# Nanobody variants against a Polyangium translational machinery protein

The target is a translational machinery protein from Polyangium, possibly a single domain of it.

Target sequence: MNTRHAVVWLDHNEAHIFHLTPESYAGEVIKSPHAHTKLHRKAGPTASSGHAGEDQHYYHDVAEHLAGTEEILVVGPANAKIEFVRHLENHHHDLKSRVVAVETLDHPTDKEIAAHARTFFKREGTL

Starting nanobody, numbered sequentially along the chain: QVQLQESGGGLVQPGGSLRLSCAASGTIKSTSLLGWYRQAPGKERELVASILDDRDTEYAESVEGRFTISRDNVKNTLYLQMNSLKPEDTAMYYCRDQIRDSWGQGTQVTVSS

The two are predicted to dock like this:
């Protein structure tokens, strides 16, 4: 049986999901319904951590589009990737166990995301 | 498999500081999301701080500004610097590789006058 592989690149505004095969990929984009909402911030290391309610809906949506995946690579430019993994830990335990790595990847094209993931999974011997 | 071992816990007065260390038996990869957790008596284990790639960090609101997570890839060690300690910080502290789901044995931190 072929292992089902996916990569998700995400920031706080959108997620790009690619389900990989050896020869091709199928991609989809999920938008945050509350993108660009600004929070009031205090100076220094006590800056607000709040996006909880809005981010939970967004991350839930992303998780639903990864259902059935056996190995997941999570990438992104900033902290949304970490927040997403935490969301999986708290709400989607089966998917969380399928995350095999988290990596920083700044502003790639869709083709670059898929190629990066294909290289990662081939190097790990699972694609 | 990576084995994790915490150290640096102890008894400290309110307002004091401690530095926890977590030694790993293997190379800590930059793709590992590492974290410190704590569990106080009668409470659920909670995340204290996470770090990816020695720079992307996340903190629990209750410790932000007082605790600093860091890692040393040469020494294969994860750290938690805890400043301005409060009695509410009393707990068993654990390090974790959040991707491989590997845990250390824990080190006790007690903040008491």
């Amino acid at each position: 049986m072929n292992t089902r592989h996916a990569v998700v690149w995400l920031d706080h505004n959108e997620a790009h999901i690619f389900h990989l095969t050896p020869e091709s990929y199928a991609g989809e984009v999920i938008k945050s319904p509350h993108a660009h909402t600004k929070l009031h911030r205090k100076a220094g290391p006590t800056a607000s951590s709040g996006h909880a309610g809005e981010d939970q809906h967004y991350y839930h949506d992303v998780a639903e589009h990864l259902a059935g995946t056996e190995e997941i690579l999570v990438v992104g430019p900033a902290n949304a990737k970490i927040e997403f993994v935490r969301h999986l830990e708290n709400h989607h335990h089966d998917l969380k166990s399928r995350v095999v790595a988290v990596e920083t990847l700044d502003h790639p094209t869709d083709k670059e995301i898929a190629a990066h993931a294909r290289t990662f999974f081939k190097r790990e011997g699972t694609l | 498999q990576v084995q994790l071992q915490e150290s640096g816990g102890g008894l400290v007065q309110p307002g004091g500081s401690l530095r926890l260390s977590c030694a790993a038996s293997g190379t800590i990869k930059s793709t590992s999301l590492l974290g410190w957790y704590r569990q106080a008596p009668g409470k659920e284990r909670e995340l204290v701080a996470s770090i990816l790639d020695d720079r992307d960090t996340e903190y629990a609101e209750s410790v932000e500004g007082r605790f600093t997570i860091s890692r040393d890839n040469v020494k294969n060690t994860l750290y938690l610097q805890m400043n301005s300690l409060k009695p509410e910080d009393t707990a068993m502290y654990y390090c974790r590789d959040q991707i491989r789901d590997s845990w250390g044995q824990g080190t006790q931190v007690t903040v008491s006058s």

Every structure and binding effect here is a computer prediction, and none has been measured.

## 1. I99->L

The I99->L variant is likely to bind the target less avidly than the incumbent, the best design so far. In the binder's CDR3, I99 rests against target V99, V100 and V102, where a loop runs into a strand. Leucine keeps V99 and V102 but trades V100 for A101, while binder Q98 gains a hydrogen bond to target E89. Both side chains are hydrophobic and equal in size, so the loss probably reflects shape: isoleucine branches closer to the backbone.

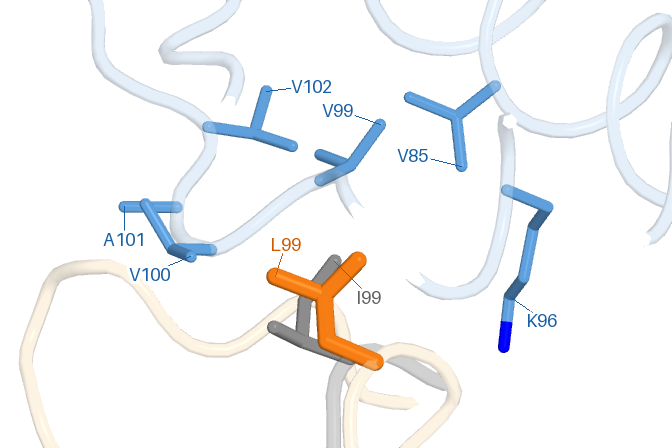
Binder I99->L beside target V99, V100, A101 and V102, with the old side chain gray, the new one orange and target residues blue. In every panel, a dashed line is a polar contact in that particular model; the text goes by what most predictions agree on, which may be fewer bonds.

## 2. R96->H

Per the model, binding after R96->H moves sharply downward relative to the incumbent. Binder R96, in CDR3, forms a salt bridge with the target's helical E89, despite lying near the target's positive K96. With histidine, no reliable binding pose emerges. Shorter and mostly uncharged, histidine probably cannot replace that bridge.

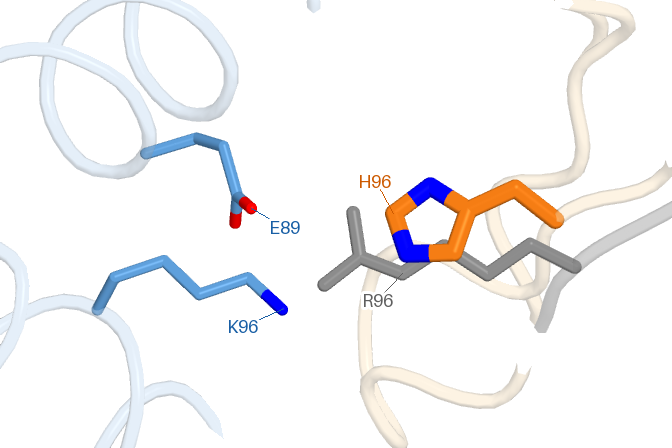
Binder R96->H with target E89 and K96.

## 3. L52->E and I99->W

Let's talk about L52->E and I99->W. Together they are predicted to hurt binding severely, leaving the pose uncertain. In the incumbent, CDR2's L52 lies against target K81 and V102, and binder I99 meets V102 as well. Glutamate may bring charge into a greasy contact, and tryptophan may be too large for the target's valine patch. The blame cannot be divided between them.

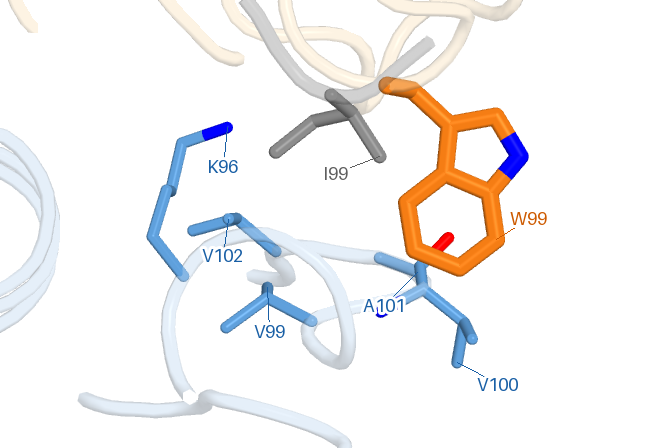
Binder I99->W, laid onto the earlier design's pose, near target V99, V100, A101 and V102.

## 4. R96->S and I99->K

Engineered into the incumbent, R96->S and I99->K are predicted to loosen binding greatly. No dependable placement of the nanobody results. Serine cannot make the binder's salt bridge to target E89, and lysine puts a charge where isoleucine met the target's valines. Either change could be responsible.

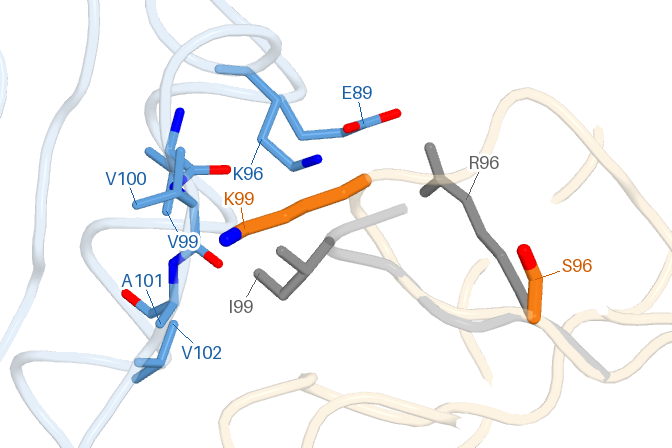
Binder R96->S and I99->K, laid onto the earlier design's pose, with target E89, K96, V99, V100 and V102.

## 5. S50->R

The S50->R variant is likely to bind far less avidly than the incumbent. Binder S50, in CDR2, only grazes the target's helical I82, and with arginine the model cannot settle on a pose. A residue that makes little contact may still have little room. Arginine could crowd I82 or be repelled by the target's nearby R86.

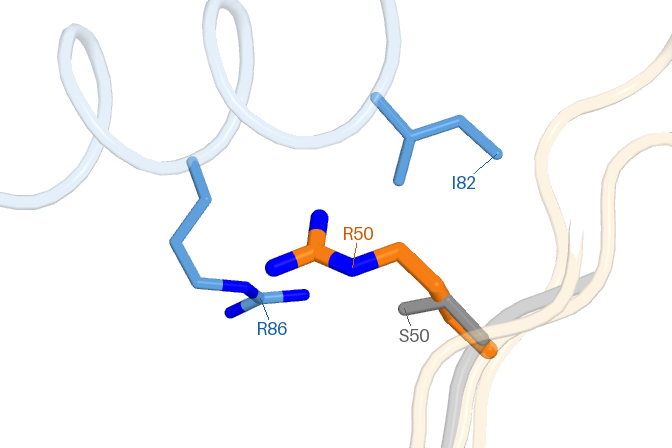
Binder S50->R, laid onto the earlier design's pose, with target I82 and R86.

## 6. L52->Y

Per the model, binding after L52->Y falls steeply relative to the incumbent. The binder's leucine touches both K81 on the target's helix and V102 on its strand, whereas tyrosine yields no trustworthy complex. The space between helix and strand may suit a compact aliphatic side chain better than a rigid ring with a polar tip.

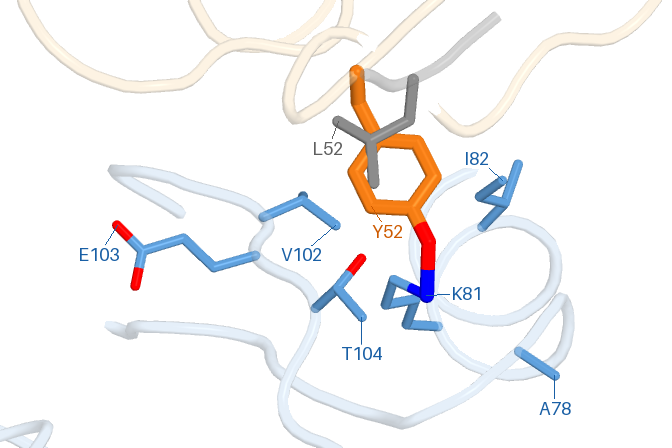
Binder L52->Y among target K81, I82, V102 and E103.

## 7. D53->N and I99->L

Let's talk about D53->N with I99->L. The pair is predicted to hurt binding. In CDR2, binder D53 has no stable contact, while asparagine hydrogen-bonds to target T104. Binder L99 again exchanges target V100 for A101. Since I99->L is unfavorable alone, it may explain the loss, and the new hydrogen bond does not rescue the variant.

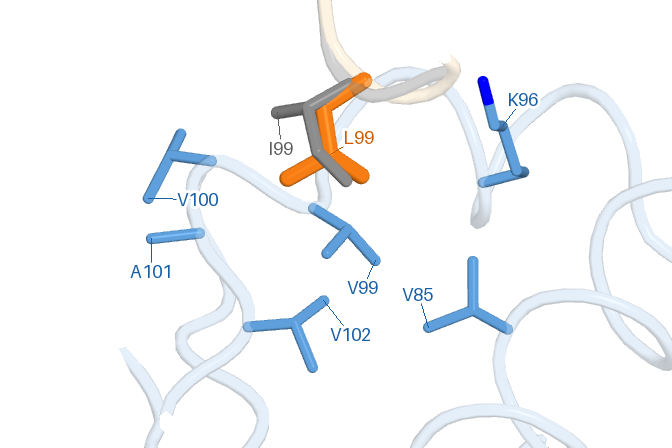
Binder I99->L with target V99, V100, A101 and V102.

## 8. Q98->F

Engineered into the incumbent, Q98->F is expected to loosen binding. This CDR3 position makes a backbone hydrogen bond with target K96, which phenylalanine keeps while adding contact with target R86. Elsewhere, binder E58 loses touch with target I82, and binder I99 with target V102. The ring seems to gain its contact at the expense of existing packing.

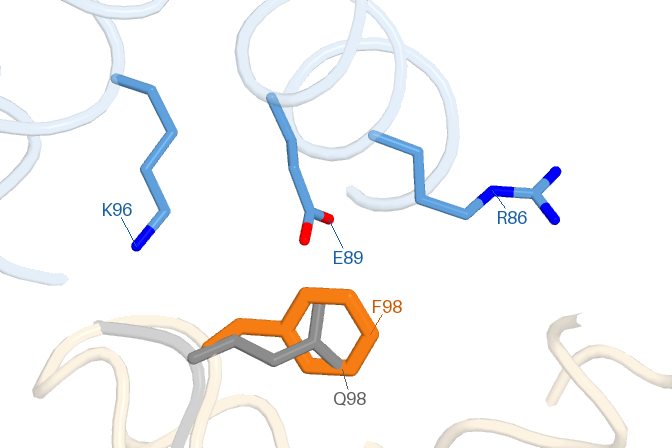
Binder Q98->F near target R86, E89 and K96.

## 9. D56->E

The D56->E variant is likely to bind about as well as the incumbent. Binder D56, in CDR2, makes a salt bridge with target K81 and a hydrogen bond to T104. The longer glutamate keeps both and also leans against T104. However, the binder loses L33's contact with target V85, E58's with I82, and T57's backbone hydrogen bond to N79. Gains and losses may cancel, and the starting design remains the incumbent.

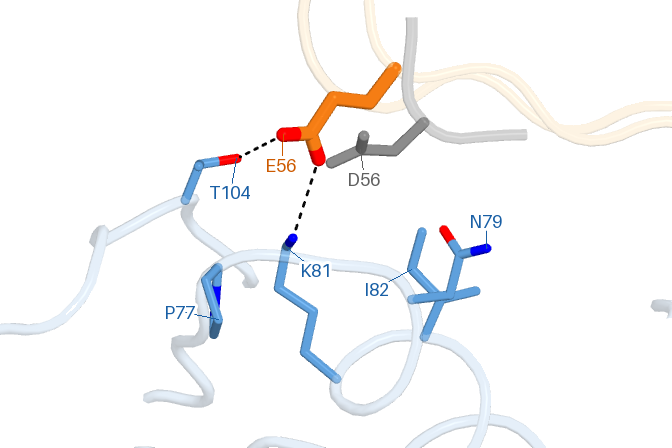
Binder D56->E with target N79, K81 and T104.

## 10. T31->N

Per the model, binding after T31->N moves upward relative to the incumbent. In CDR1, binder T31 lies along the target strand, touching A101 and E103 and pairing backbone to backbone with V102. Asparagine preserves all this and adds a hydrogen bond to E103. Its amide is a good donor for a carboxylate, which plausibly explains the gain. This variant becomes the incumbent.

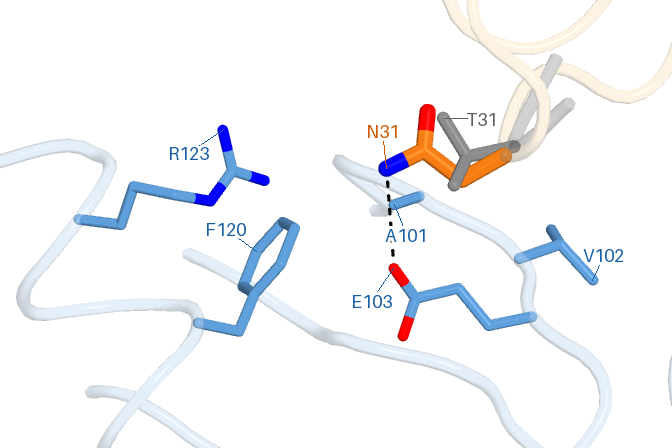
Binder T31->N beside target A101, V102 and E103.

## 11. I99->L

Let's talk about I99->L, now alongside N31. It is again predicted to hurt binding. The binder's leucine touches target V99, A101 and V102 but gives up V100, just as before. The repetition strengthens the inference that this patch prefers isoleucine's shape.

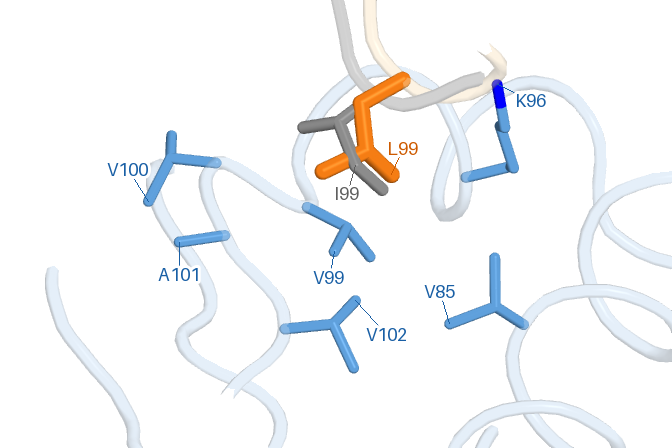
Binder I99->L against target V99, V100, A101 and V102.

## 12. T57->L

Engineered into the incumbent, T57->L is predicted to tighten binding. This CDR2 position keeps its backbone hydrogen bond to target N79, and leucine adds no contact of its own. Its neighbors do change: binder D56 now touches target A78, and binder E58 no longer sits near the like-charged target E83. The benefit may therefore be indirect, through a small adjustment of the loop. The new incumbent carries N31 and L57.

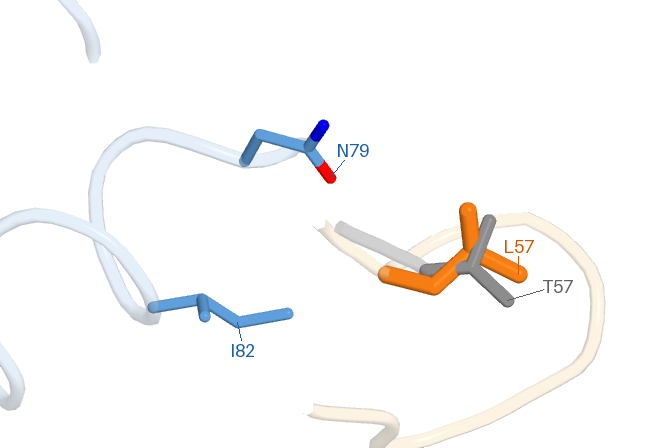
Binder T57->L near target N79 and I82.

## 13. D56->M

The D56->M variant is likely to bind much less avidly than the incumbent. Methionine retains contact with target A78 but loses the salt bridge to K81 and the hydrogen bond to T104. The binder also loses N31's backbone pairing with target V102, L33's contact with V85 and L52's with E103. A new hydrogen bond from binder Q98 to target E89 does not compensate. The carboxylate appears to help seat the wider interface.

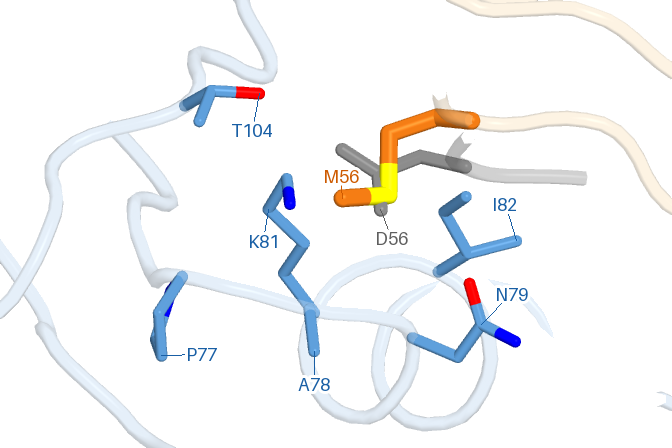
Binder D56->M with target A78, K81 and T104.

## 14. L33->S

Per the model, binding after L33->S drops far below that of the incumbent. Binder L33, in CDR1, covers I82 and V85 on the target helix. With serine, the pose becomes unreliable. A small polar side chain would leave these hydrophobic residues poorly covered, which suggests that leucine is an anchor.

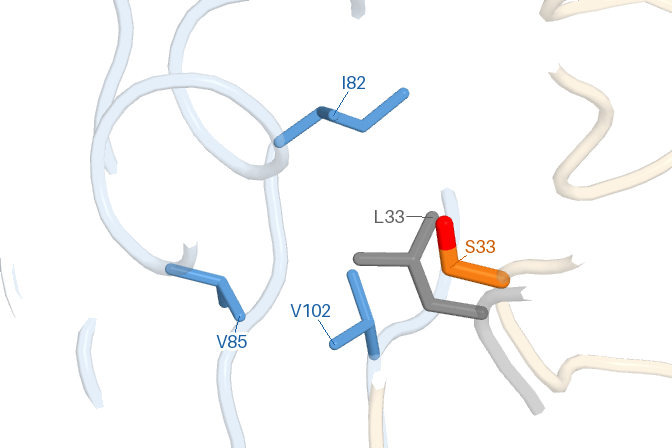
Binder L33->S with target I82, V85 and V102.

## 15. N31->K and S50->G

Let's talk about N31->K with S50->G. They are predicted to hurt binding badly. Binder K31 still touches target E103 but forms no salt bridge, and it loses the A101 contact and the hydrogen bonds to V102 and E103. Glycine gives up serine's faint contact with target I82.

Binder L33 and D56 also lose target V85 and A78, respectively. New links from binder R55 to target D106 and binder Q98 to target E89 fall short. Disrupted strand pairing is a plausible cause, but neither change is tested alone.

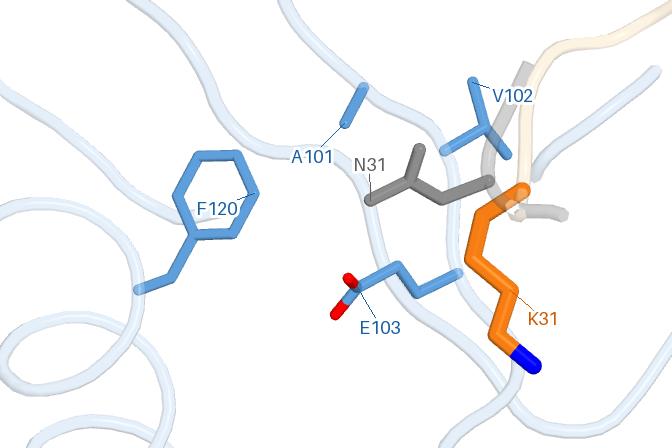
Binder N31->K beside target A101, V102 and E103.

## 16. D53->N and Q98->I

Engineered into the incumbent, D53->N and Q98->I are predicted to tighten binding. In this background binder D53 already hydrogen-bonds to target T104, and asparagine does the same. Binder I98 keeps glutamine's backbone hydrogen bond to target K96. The contacts thus do not explain the gain, and neither change can take sole credit. Both join N31 and L57 in the incumbent.

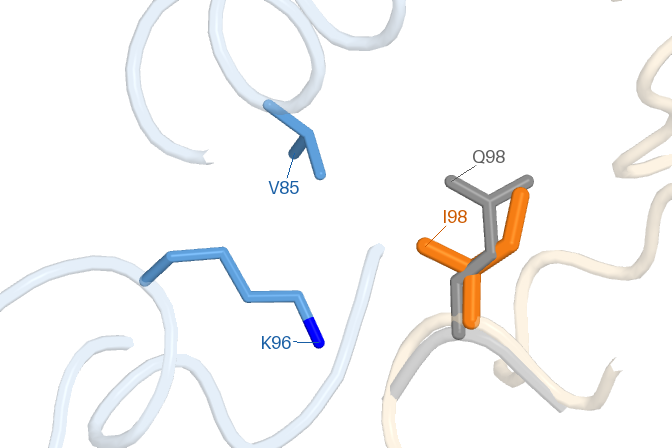
Binder Q98->I near target V85 and K96.

## 17. D56->E

The D56->E variant of this incumbent is likely to bind far less avidly than its parent. Glutamate again keeps the bonds to target K81 and T104 and leans against T104. This time, binder N31 loses its contact with target A101, its backbone pairing with V102 and its hydrogen bond to E103. The extra length may shift the binder away from the strand. A change that looks neutral in one background can be costly in another.

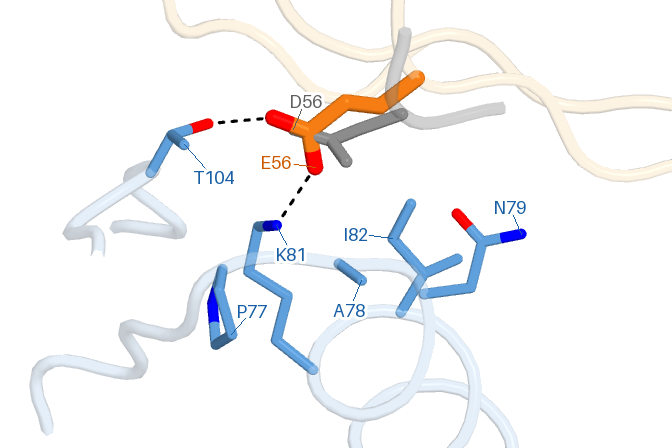
Binder D56->E among target A78, K81 and T104.

## 18. R96->H and I98->E

Per the model, binding after R96->H and I98->E moves sharply downward, so the incumbent stays. Binder H96 makes no lasting contact, forfeiting the bridge to target E89, and binder I99 loses target V102. Binder E98 keeps the backbone bond to target K96 and adds a salt bridge to R86. Binder Y37 also hydrogen-bonds to target R86, while binder R55 reaches target D106 and the backbone of P77. These additions do not offset the loss. R96->H is the likelier cause, since it is very damaging alone in variant 2.

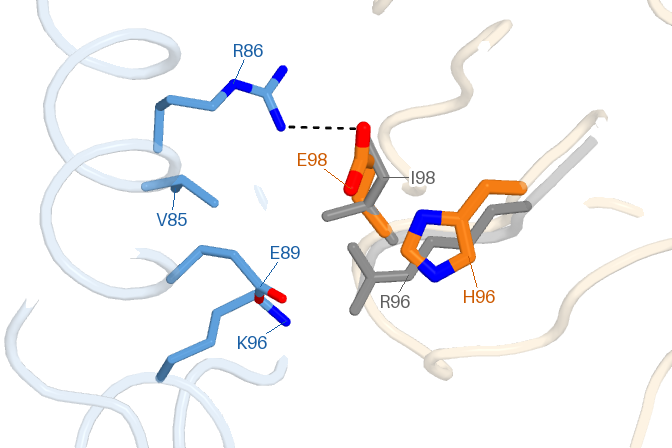
Binder R96->H and I98->E with target R86, E89 and K96.

## The final design

The best design is variant 16, carrying T31->N, D53->N, T57->L and Q98->I. It is predicted to bind far better than the starting nanobody, with a confidently modelled interface.

Final sequence: QVQLQESGGGLVQPGGSLRLSCAASGTIKSNSLLGWYRQAPGKERELVASILNDRDLEYAESVEGRFTISRDNVKNTLYLQMNSLKPEDTAMYYCRDIIRDSWGQGTQVTVSS

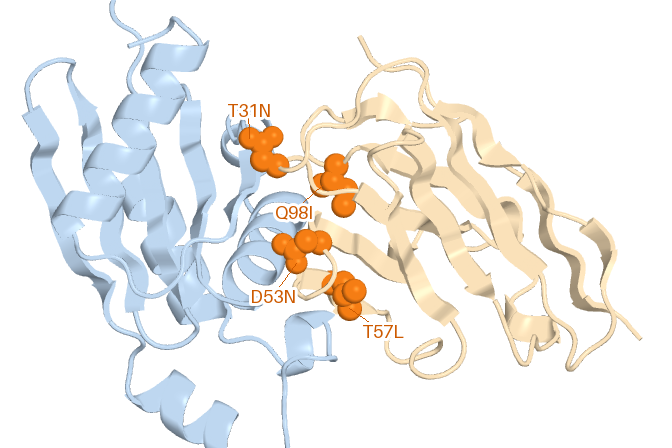
The whole final complex, with the target pale blue, the binder pale orange and the side chains that differ from the start as orange spheres.

## What this target wants

The predictions favor aliphatic side chains of the right shape against the target's helix and strand. Binder L33 covers target I82 and V85, binder L52 meets V102 and E103, and binder I99 fits V99, V100 and V102.

Around this core, they favor well-placed polar groups. Binder N31 pairs with the backbone of target V102 and hydrogen-bonds to E103. Binder D56 links target K81 and T104, and binder R96 bridges to E89. Binder E58 bridges to target R86, though no variant tests it. Leucine is favored at binder position 57, perhaps indirectly, while N53 and I98 are supported only as a pair.

The predictions argue against arginine at binder position 50, aromatic rings at 52 or 98, serine at 33 and even leucine at 99. They also disfavor removing the charge at 56 or 96, or lengthening D56 once the other changes are in place. New contacts tend not to pay when they cost the strand pairing, the hydrophobic packing or the existing salt bridges.